# Fitting a minibinder to a NIPSNAP protein

This site on a NIPSNAP protein from Cytophagales poses a problem of mixed chemistry. Aromatic helical surfaces lie beside strands bearing acidic, basic and hydrophobic side chains, so a binder must cover greasy patches while satisfying the polar groups between them. Our 89-residue minibinder approaches it with a four-stranded sheet and nearby loops.

Target: MKKPILLLLACMILAFTAEAQKERFMVLEFVKVESDQLFDYIEFKDLMEKVYRQARNDNQIAGWDFWTLQSGADQSDFQYIMITHYDDPVKMMSGMDETKMIEYTKIAYPHLNEAQVVKLFENSLSMREMPMRLYMKEIVCTEDNFQMKPGSLASFDLMKAREGNFTAYEKAEEEVFKPIHEKRIEQGLMGHWSLLRTALPLGTEAKSTHLTMNVYKDYMQFFNAQAYEDMEQSDAQRRAVNEGLNSRDQKWVYLATLENVVR

Starting binder: MDFDVEAFKRDLVEAARRARDLEEFKRLVRRLVRKFLPNYKVEIAYGEFEDDGNRSFFLVLQFLDEGRPYIVNLREVDGEVKITFQPHI

Computed backbone of the complex, before any changes:
């Protein structure tokens, strides 16, 4: 057998495997709400859960999460992270049709007429600012067998890969950091991990190029996981970790608690 | 990064041992940051956890220019405070 034919078969197998798996996309919206609007906004987000459940049932989205910032809330400009999940990049970039959002709201809350629904959404826009919105593609994750529930905790790790180093950074995440996270998962110290690449915004002025999510069952699991990092590493492992850390700036770590989830 | 990490860790343990609540812990930590990290731009997020009457603290220590945050865990076990201090990954 000639080497070119064997390489071609290997490429076809890898391409087929990648094509068979559904791609995952996310829009992360960082939400700022003034303190005197917090109660009204919390009521609005509970309404939104039912609306997004209708959207998920109608296959307009693949899921929806609402997260409350656990740490840094009094030091940052926002208090919430809202995530809309998609399996189609065109749907991600288009967003949800306003007519569909009104329809879903009327199904979820049949006592509201269209004018009341429009006013509800207009009022929600006046309650909040959105200082950051990230359109992202999931490029690698740990085994997909963890079910998040209200009370789950995550770190949202905002990453900026060194210019010209996207491939080296992504390789470090997949080959060096992912195995460490997999070991933590095996030991019951972590629930899930994923690496996302920013589709928008892009450019040298962009705040980030990637994001990692470290997801924990609860606060206790998160706290216990920190003690695991006292374990010995070989010299080779330490060097690989240090090279990975040097391939990017971790610009910010947001710790957040899951409030609402639609799957 | 270039500071006396072991001395900083020891003083963090003492701060966690002495603090009666999260607000006192924050004050003690801010003093330590001024002492050990005056040349760094640092942001700190704080937390506490209580289990079986034991109080534990943690920090997310953000070195803004270096892009290498640390999670610091200060866990009380049997009257002793143990620290972990490692880069967040």
């Amino acid at each position: 057998m000639k080497k070119p034919i064997l390489l071609l078969l290997a490429c076809m197998i890898l391409a087929f495997t990648a094509e068979a798996q559904k791609e995952r996309f996310m829009v992360l919206e960082f939400v700022k709400v003034e303190s005197d609007q917090l109660f009204d906004y919390i009521e609005f987000k509970d309404l939104m859960e039912k609306v997004y459940r209708q959207a998920r049932n109608d296959n307009q989205i693949a899921g929806w999460d609402f997260w409350t910032l656990q740490s840094g809330a009094d030091q940052s400009d926002f208090q919430y992270i809202m995530i809309t999940h998609y399996d189609d990049p065109v749907k991600m970039m288009s967003g949800m049709d306003e007519t569909k959002m009104i329809e879903y709201t009327k199904i979820a809350y049949p006592h509201l007429n269209e004018a009341q629904v429009v006013k509800l959404f207009e009022n929600s826009l006046s309650m909040r600012e959105m200082p950051m919105r990230l359109y992202m593609k999931e490029i690698v994750c740990t085994e997909d067998n963890f079910q998040m529930k209200p009370g789950s905790l995550a770190s949202f790790d905002l990453m900026k890969a060194r210019e010209g180093n996207f491939t080296a950074y992504e390789k470090a995440e997949e080959e060096v950091f992912k195995p460490i996270h997999e070991k933590r998962i095996e030991q019951g110290l972590m629930g899930h991990w994923s690496l996302l690449r920013t589709a928008l915004p892009l450019g040298t002025e962009a705040k980030s190029t990637h994001l990692t999510m470290n997801v924990y069952k609860d606060y206790m699991q998160f706290f216990n996981a920190q003690a695991y990092e006292d374990m010995e590493q070989s010299d080779a492992q330490r060097r690989a970790v240090n090279e990975g850390l040097n391939s990017r700036d971790q610009k910010w770590v947001y710790l957040a608690t899951l409030e609402n989830v639609v799957r | 990064m270039d500071f006396d990490v072991e001395a900083f860790k020891r003083d963090l343990v003492e701060a966690a041992r002495r603090a009666r609540d999260l607000e006192e812990f924050k004050r003690l930590v801010r003093r330590l940051v001024r002492k050990f990290l005056p040349n760094y731009k640092v942001e700190i997020a704080y937390g506490e956890f209580e289990d079986d009457g034991n109080r534990s603290f943690f920090l997310v220590l953000q070195f803004l220019d270096e892009g290498r945050p640390y999670i610091v865990n200060l866990r009380e076990v049997d009257g002793e405070v143990k620290i972990t201090f490692q880069p967040h990954i």

All structures and binding effects here are model predictions, not experimental findings. Each mutant is built on and compared with the reference, the best design so far. Residues belong to the binder unless marked as the target's.

## E43Q

E43, on the first strand, lies against target W252. With glutamine, predicted binding is essentially unchanged. Q43 keeps the contact, suggesting that it does not need the charge, and the starting design remains the reference.

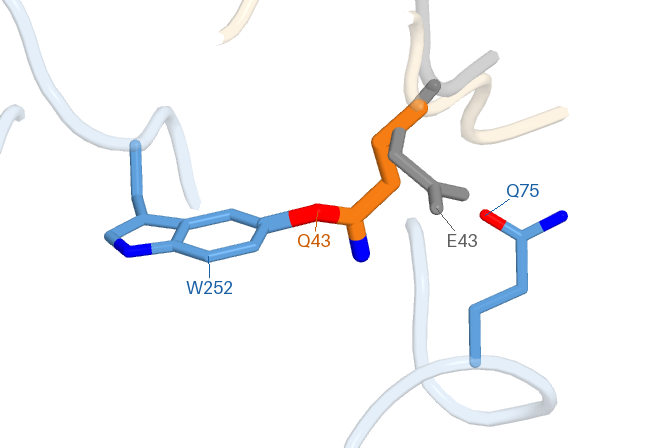
E43Q near target Q75 and W252, with the old side chain gray, the new one orange and target residues blue. Only one of the repeated predictions is pictured each time, with dashes for its possible hydrogen bonds; the text counts only contacts that most of the models share.

## F49Y + H88K

F49, on the first strand, touches the target's helical Y219, M220 and F223. Loop residue H88 hydrogen-bonds to target S155 and D157. The mutant scores level with the reference and is set aside. K88 forms a salt bridge with target D157, but Y49 retains only target F223, so gain and loss may cancel.

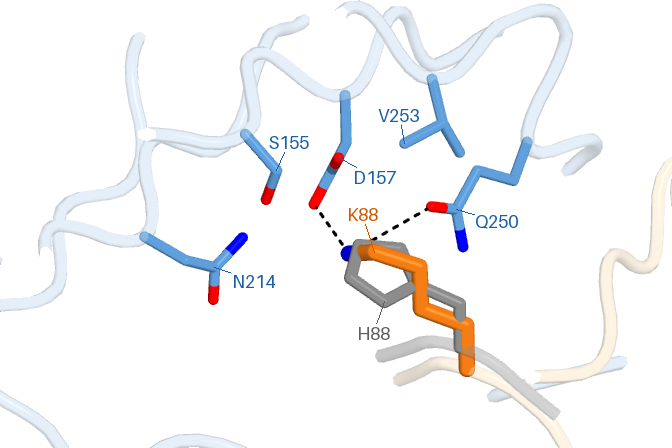
H88K with target S155, D157, Q250 and V253.

## H88K

Here only H88 changes, at the same polar patch. Predicted affinity is higher, and this becomes the reference. K88 keeps the hydrogen bond to target S155 and the contact with target V253 while forming the salt bridge to target D157. A reliably positive side chain probably suits that carboxylate better than a mostly neutral histidine.

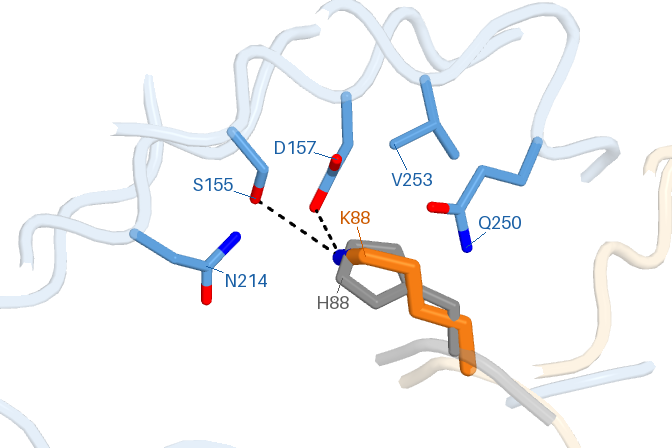
H88K among target S155, D157, N214 and V253.

## F49V + R75L

F49 rests on target M220 and F223, while R75, on the third strand, touches target F223 and hydrogen-bonds to target N224. Predicted binding is sharply reduced. The model cannot place this mutant reliably. Losing either the ring or the polar arginine could loosen the hold on this helix.

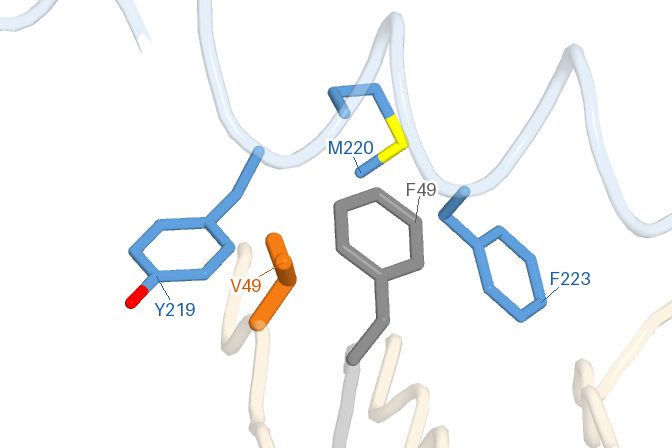
F49V with target Y219, M220 and F223.

## F49Y + Q62N + N73R

F49 contacts the target helix, and Q62, on the second strand, bonds to the backbone of target Q250 and K251. N73, on the third, touches target F223, Q226 and A227. The mutant scores above the reference and replaces it.

Y49 meets target Y219 and F223, while N62 only grazes the target. R73 lies against target F222 and F223, and the backbone hydrogen bond shifts from the latter to the former. Arginine's long chain and polar tip plausibly suit this spot, though the three changes cannot be separated.

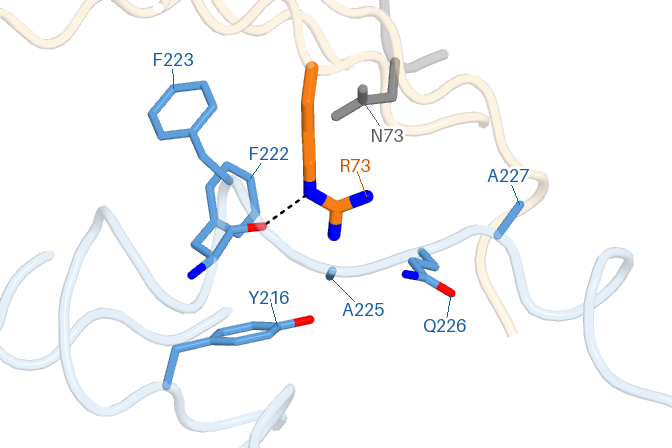
N73R with target F222, F223, Q226 and A227.

## D51H

D51, on the first strand, just brushes target M220. Histidine gives a much lower predicted affinity. H51 and Y49 both gain contact with that methionine, while R75 loses its packing against target F223. These small shifts do not explain so large a drop.

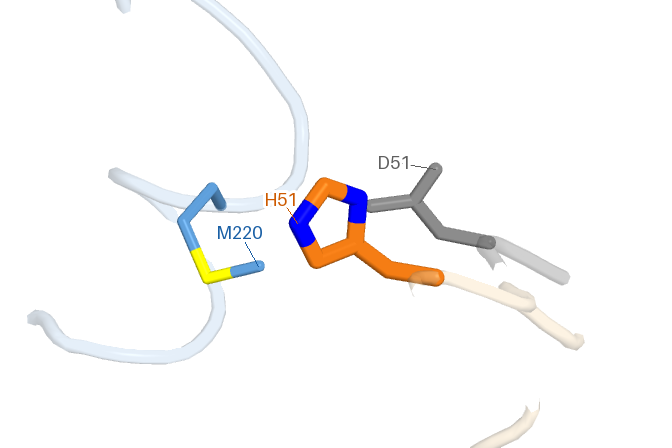
D51H beside target M220.

## N62L + R73M

N62 skims target W252 and V253, and R73 bonds to the backbone of target F222. The pair is predicted to impair binding severely. L62 reaches target W252 and M73 touches target F223, Q226 and A227, but neither side chain can donate a hydrogen bond. The added hydrophobic contact may be a poor trade for arginine's bond.

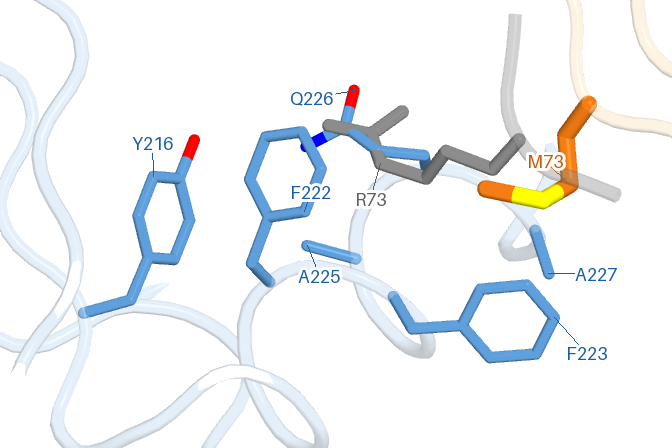
R73M with target F222, F223, Q226 and A227.

## E43Q + A45I

On the first strand, E43 leans on target W252, and A45 hardly reaches target A73. Predicted binding is improved, and both changes enter the reference.

I45 nestles among target Q70, A73, V253 and L255, and Q43 adds a hydrogen bond to the backbone of target V253. The branched isoleucine probably fills space that alanine left empty. E43Q was neutral in the starting design, which points toward A45I, but that change is never tested alone.

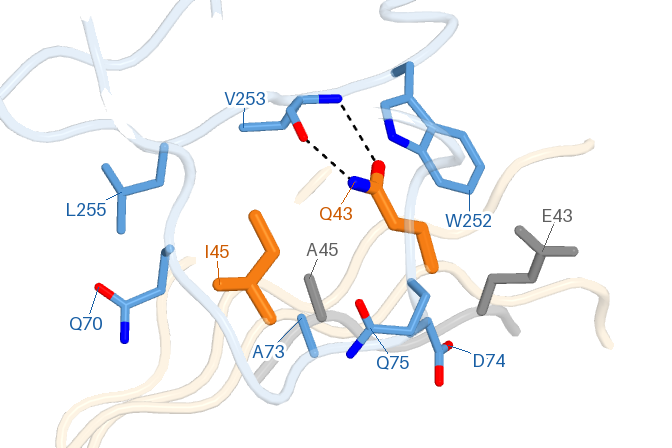
A45I and E43Q with target Q70, A73, W252, V253 and L255.

## I45S + F58Y + L64F

I45 occupies that niche, while F58, on the second strand, sits among target Y219, F222, F223 and L255. Loop residue L64 touches target W252. The mutant scores far below the reference, and no dependable binding geometry emerges. Serine gives up nonpolar bulk, tyrosine brings a hydroxyl to an aromatic cluster, and phenylalanine needs more room than leucine; any of these could be responsible.

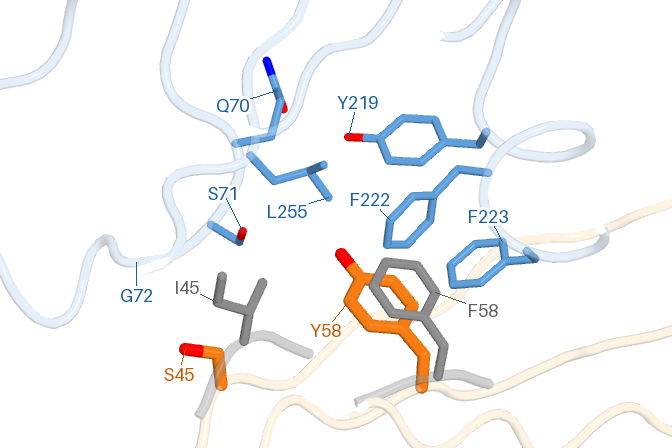
F58Y and I45S with target Q70, Y219, F222, F223 and L255.

## S56R

S56, on the second strand, sits against target F223. Predicted affinity is far lower with arginine. R56 finds no stable partner, F58 loses target F222 and V60 loses target V253. The long, charged chain seems to disturb how the sheet seats.

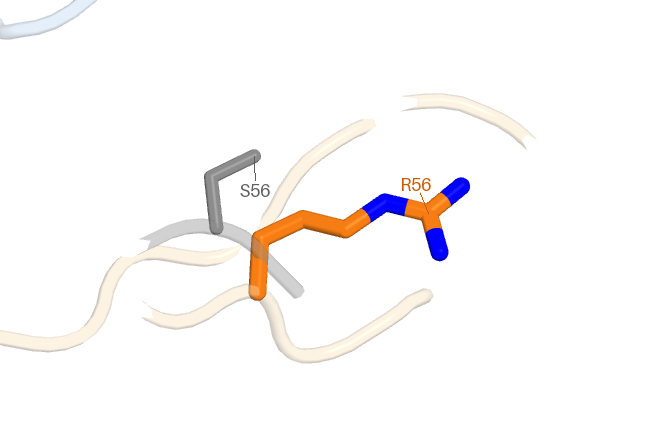
S56R, with the old binder overlaid on the new pose and no target residue near enough to draw.

## Q43F

Q43 touches target W252 and bonds to the backbone of target V253. Phenylalanine is predicted to impair binding greatly. F43 contacts target Q75 and W252, but the bond disappears, as do those from N62 and R73 to the target backbone. Since glutamate and glutamine are both tolerated, this position appears to prefer a flexible polar chain to a ring.

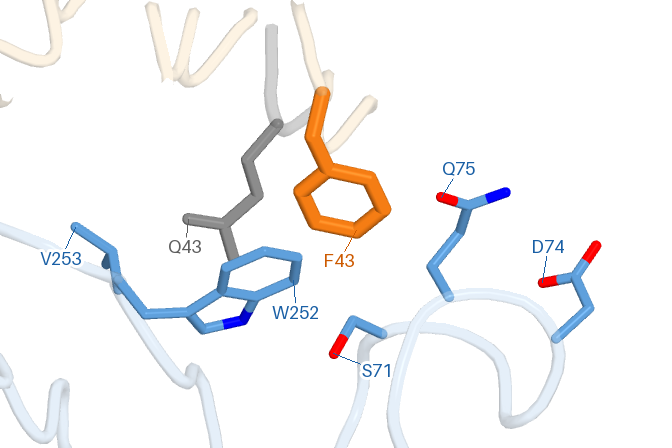
Q43F with target D74, Q75, W252 and V253.

## E48Q + D51H

Neither E48 nor D51, both on the first strand, holds a lasting target contact in this reference. Predicted binding is about the same, so neither change is kept. Q48 grazes target Y219 and H51 stays clear. Why D51H is tolerated now is unclear; E48Q or the updated reference may matter.

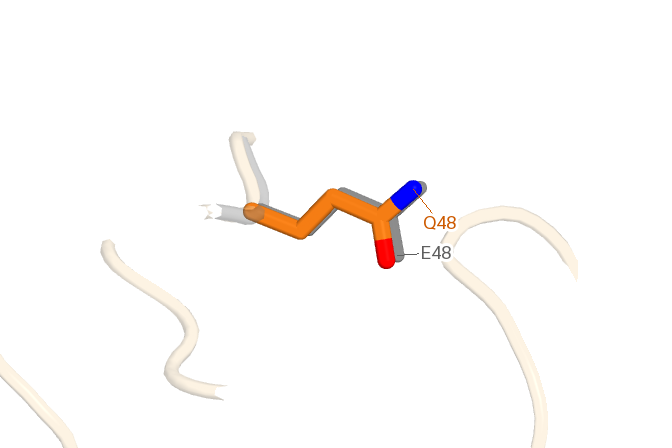
E48Q, with no target residue close enough to show.

## V42I

V42, on the first strand, makes only glancing contact with target D74. Isoleucine leaves predicted affinity practically unchanged and is not adopted. I42 has no persistent target contact, so its extra carbon probably has nothing to cover.

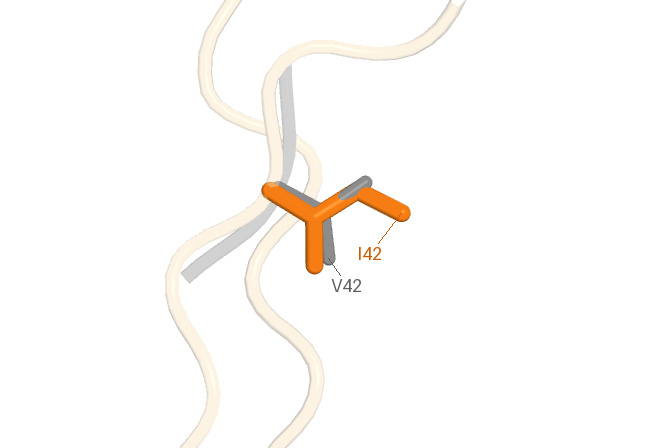
V42I, with no target residue within drawing range.

## D51H + E76P

Neither D51 nor E76, on the third strand, steadily engages the target. Predicted binding is strongly reduced. The new residues also stay clear, yet S56, V60 and N62 lose contacts. Proline lacks a backbone NH and may distort the strand, but D51H has been costly on its own too.

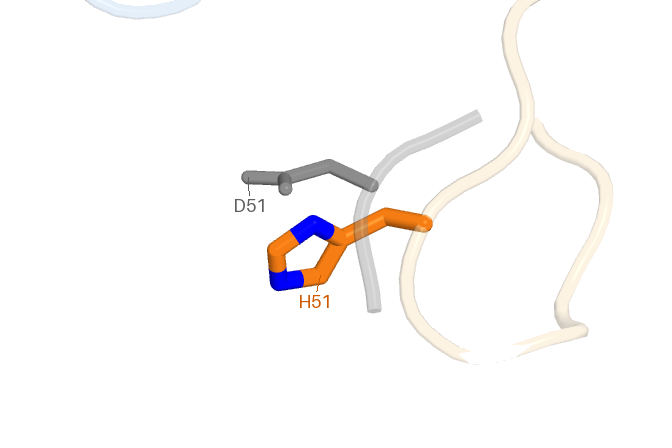
D51H, with the old binder superposed on the new pose and no target residue near enough to show.

## L64K + P87L

L64 rests on target W252, while P87, on the fourth strand, has no regular partner. This mutant falls far below the reference in predicted affinity. K64 still touches the tryptophan and L87 reaches target L245, but S56, F58 and R73 lose contacts with the target's aromatic helix. Either the added charge or the loss of proline's rigidity might shift the binder.

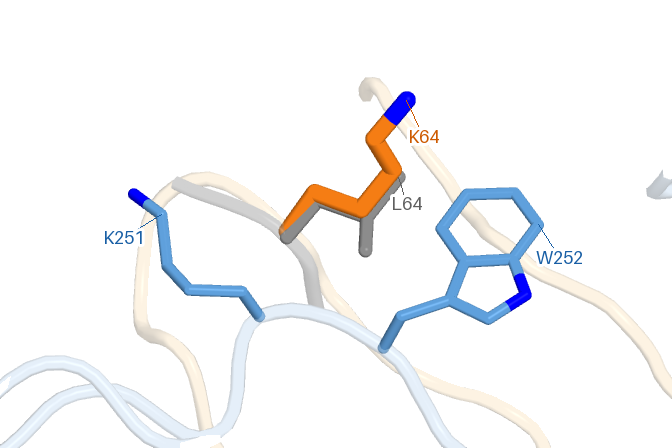
L64K with target K251 and W252.

## L64K + G67N

L64 covers target W252, and G67, on the third strand, pairs backbone to backbone with target Q250. Predicted affinity is much lower. N67 keeps that pairing and adds hydrogen bonds to target D249 and K251, but Q43 and I45 lose their hold on target V253. Both L64K mutants fare badly, perhaps because lysine sits close to the target's positive K251, though neither isolates the change.

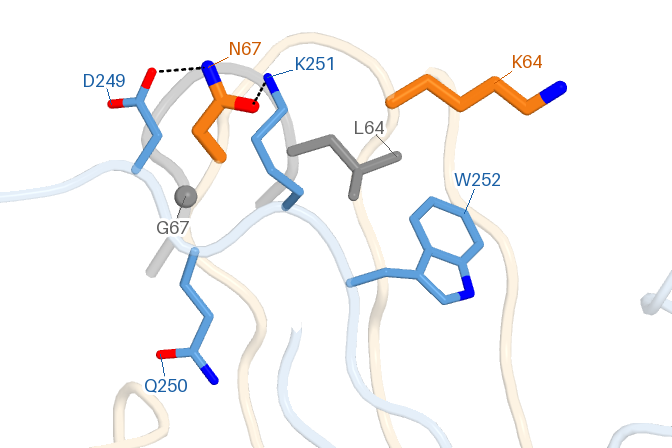
G67N and L64K with target D249, Q250, K251 and W252.

## What this target wants

The best design carries E43Q + A45I + F49Y + Q62N + N73R + H88K. Its interface is confidently modelled, and its predicted affinity is far higher than the starting binder's.

Final binder: MDFDVEAFKRDLVEAARRARDLEEFKRLVRRLVRKFLPNYKVQIIYGEYEDDGNRSFFLVLNFLDEGRPYIVRLREVDGEVKITFQPKI

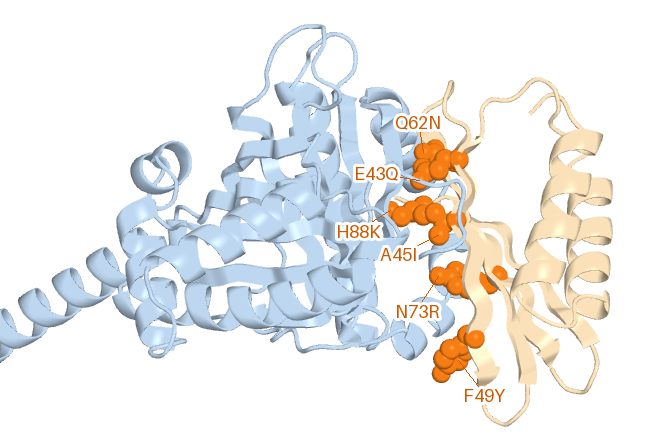
The final complex, with the target pale blue, the binder pale orange and the changed side chains as orange spheres.

The predictions favor nonpolar cover for the target's hydrophobic patches. Aromatic side chains at 49 and 58 meet the helix bearing target Y219 and F223, with a small serine at 56 alongside. Isoleucine at 45 reaches target V253 and L255, supported by V60 and P69 against that valine, while L64 covers target W252 and I89 meets target F177, I180 and H181.

Around these, they favor well-placed polar groups. The clearest case is lysine at 88, opposite target D157. Q43, N62, G67 and R73 bond to the target backbone, although their individual contributions are less certain.

The models argue against a ring at 43 and arginine at 56, and urge caution with histidine at 51. Combinations that shrink 45 or 49, strip polarity from 62 and 73, put lysine at 64 or introduce proline at 76 also score poorly. Extra contacts alone are no guide, since several mutants gain them locally, lose others across the sheet and have much lower predicted affinity.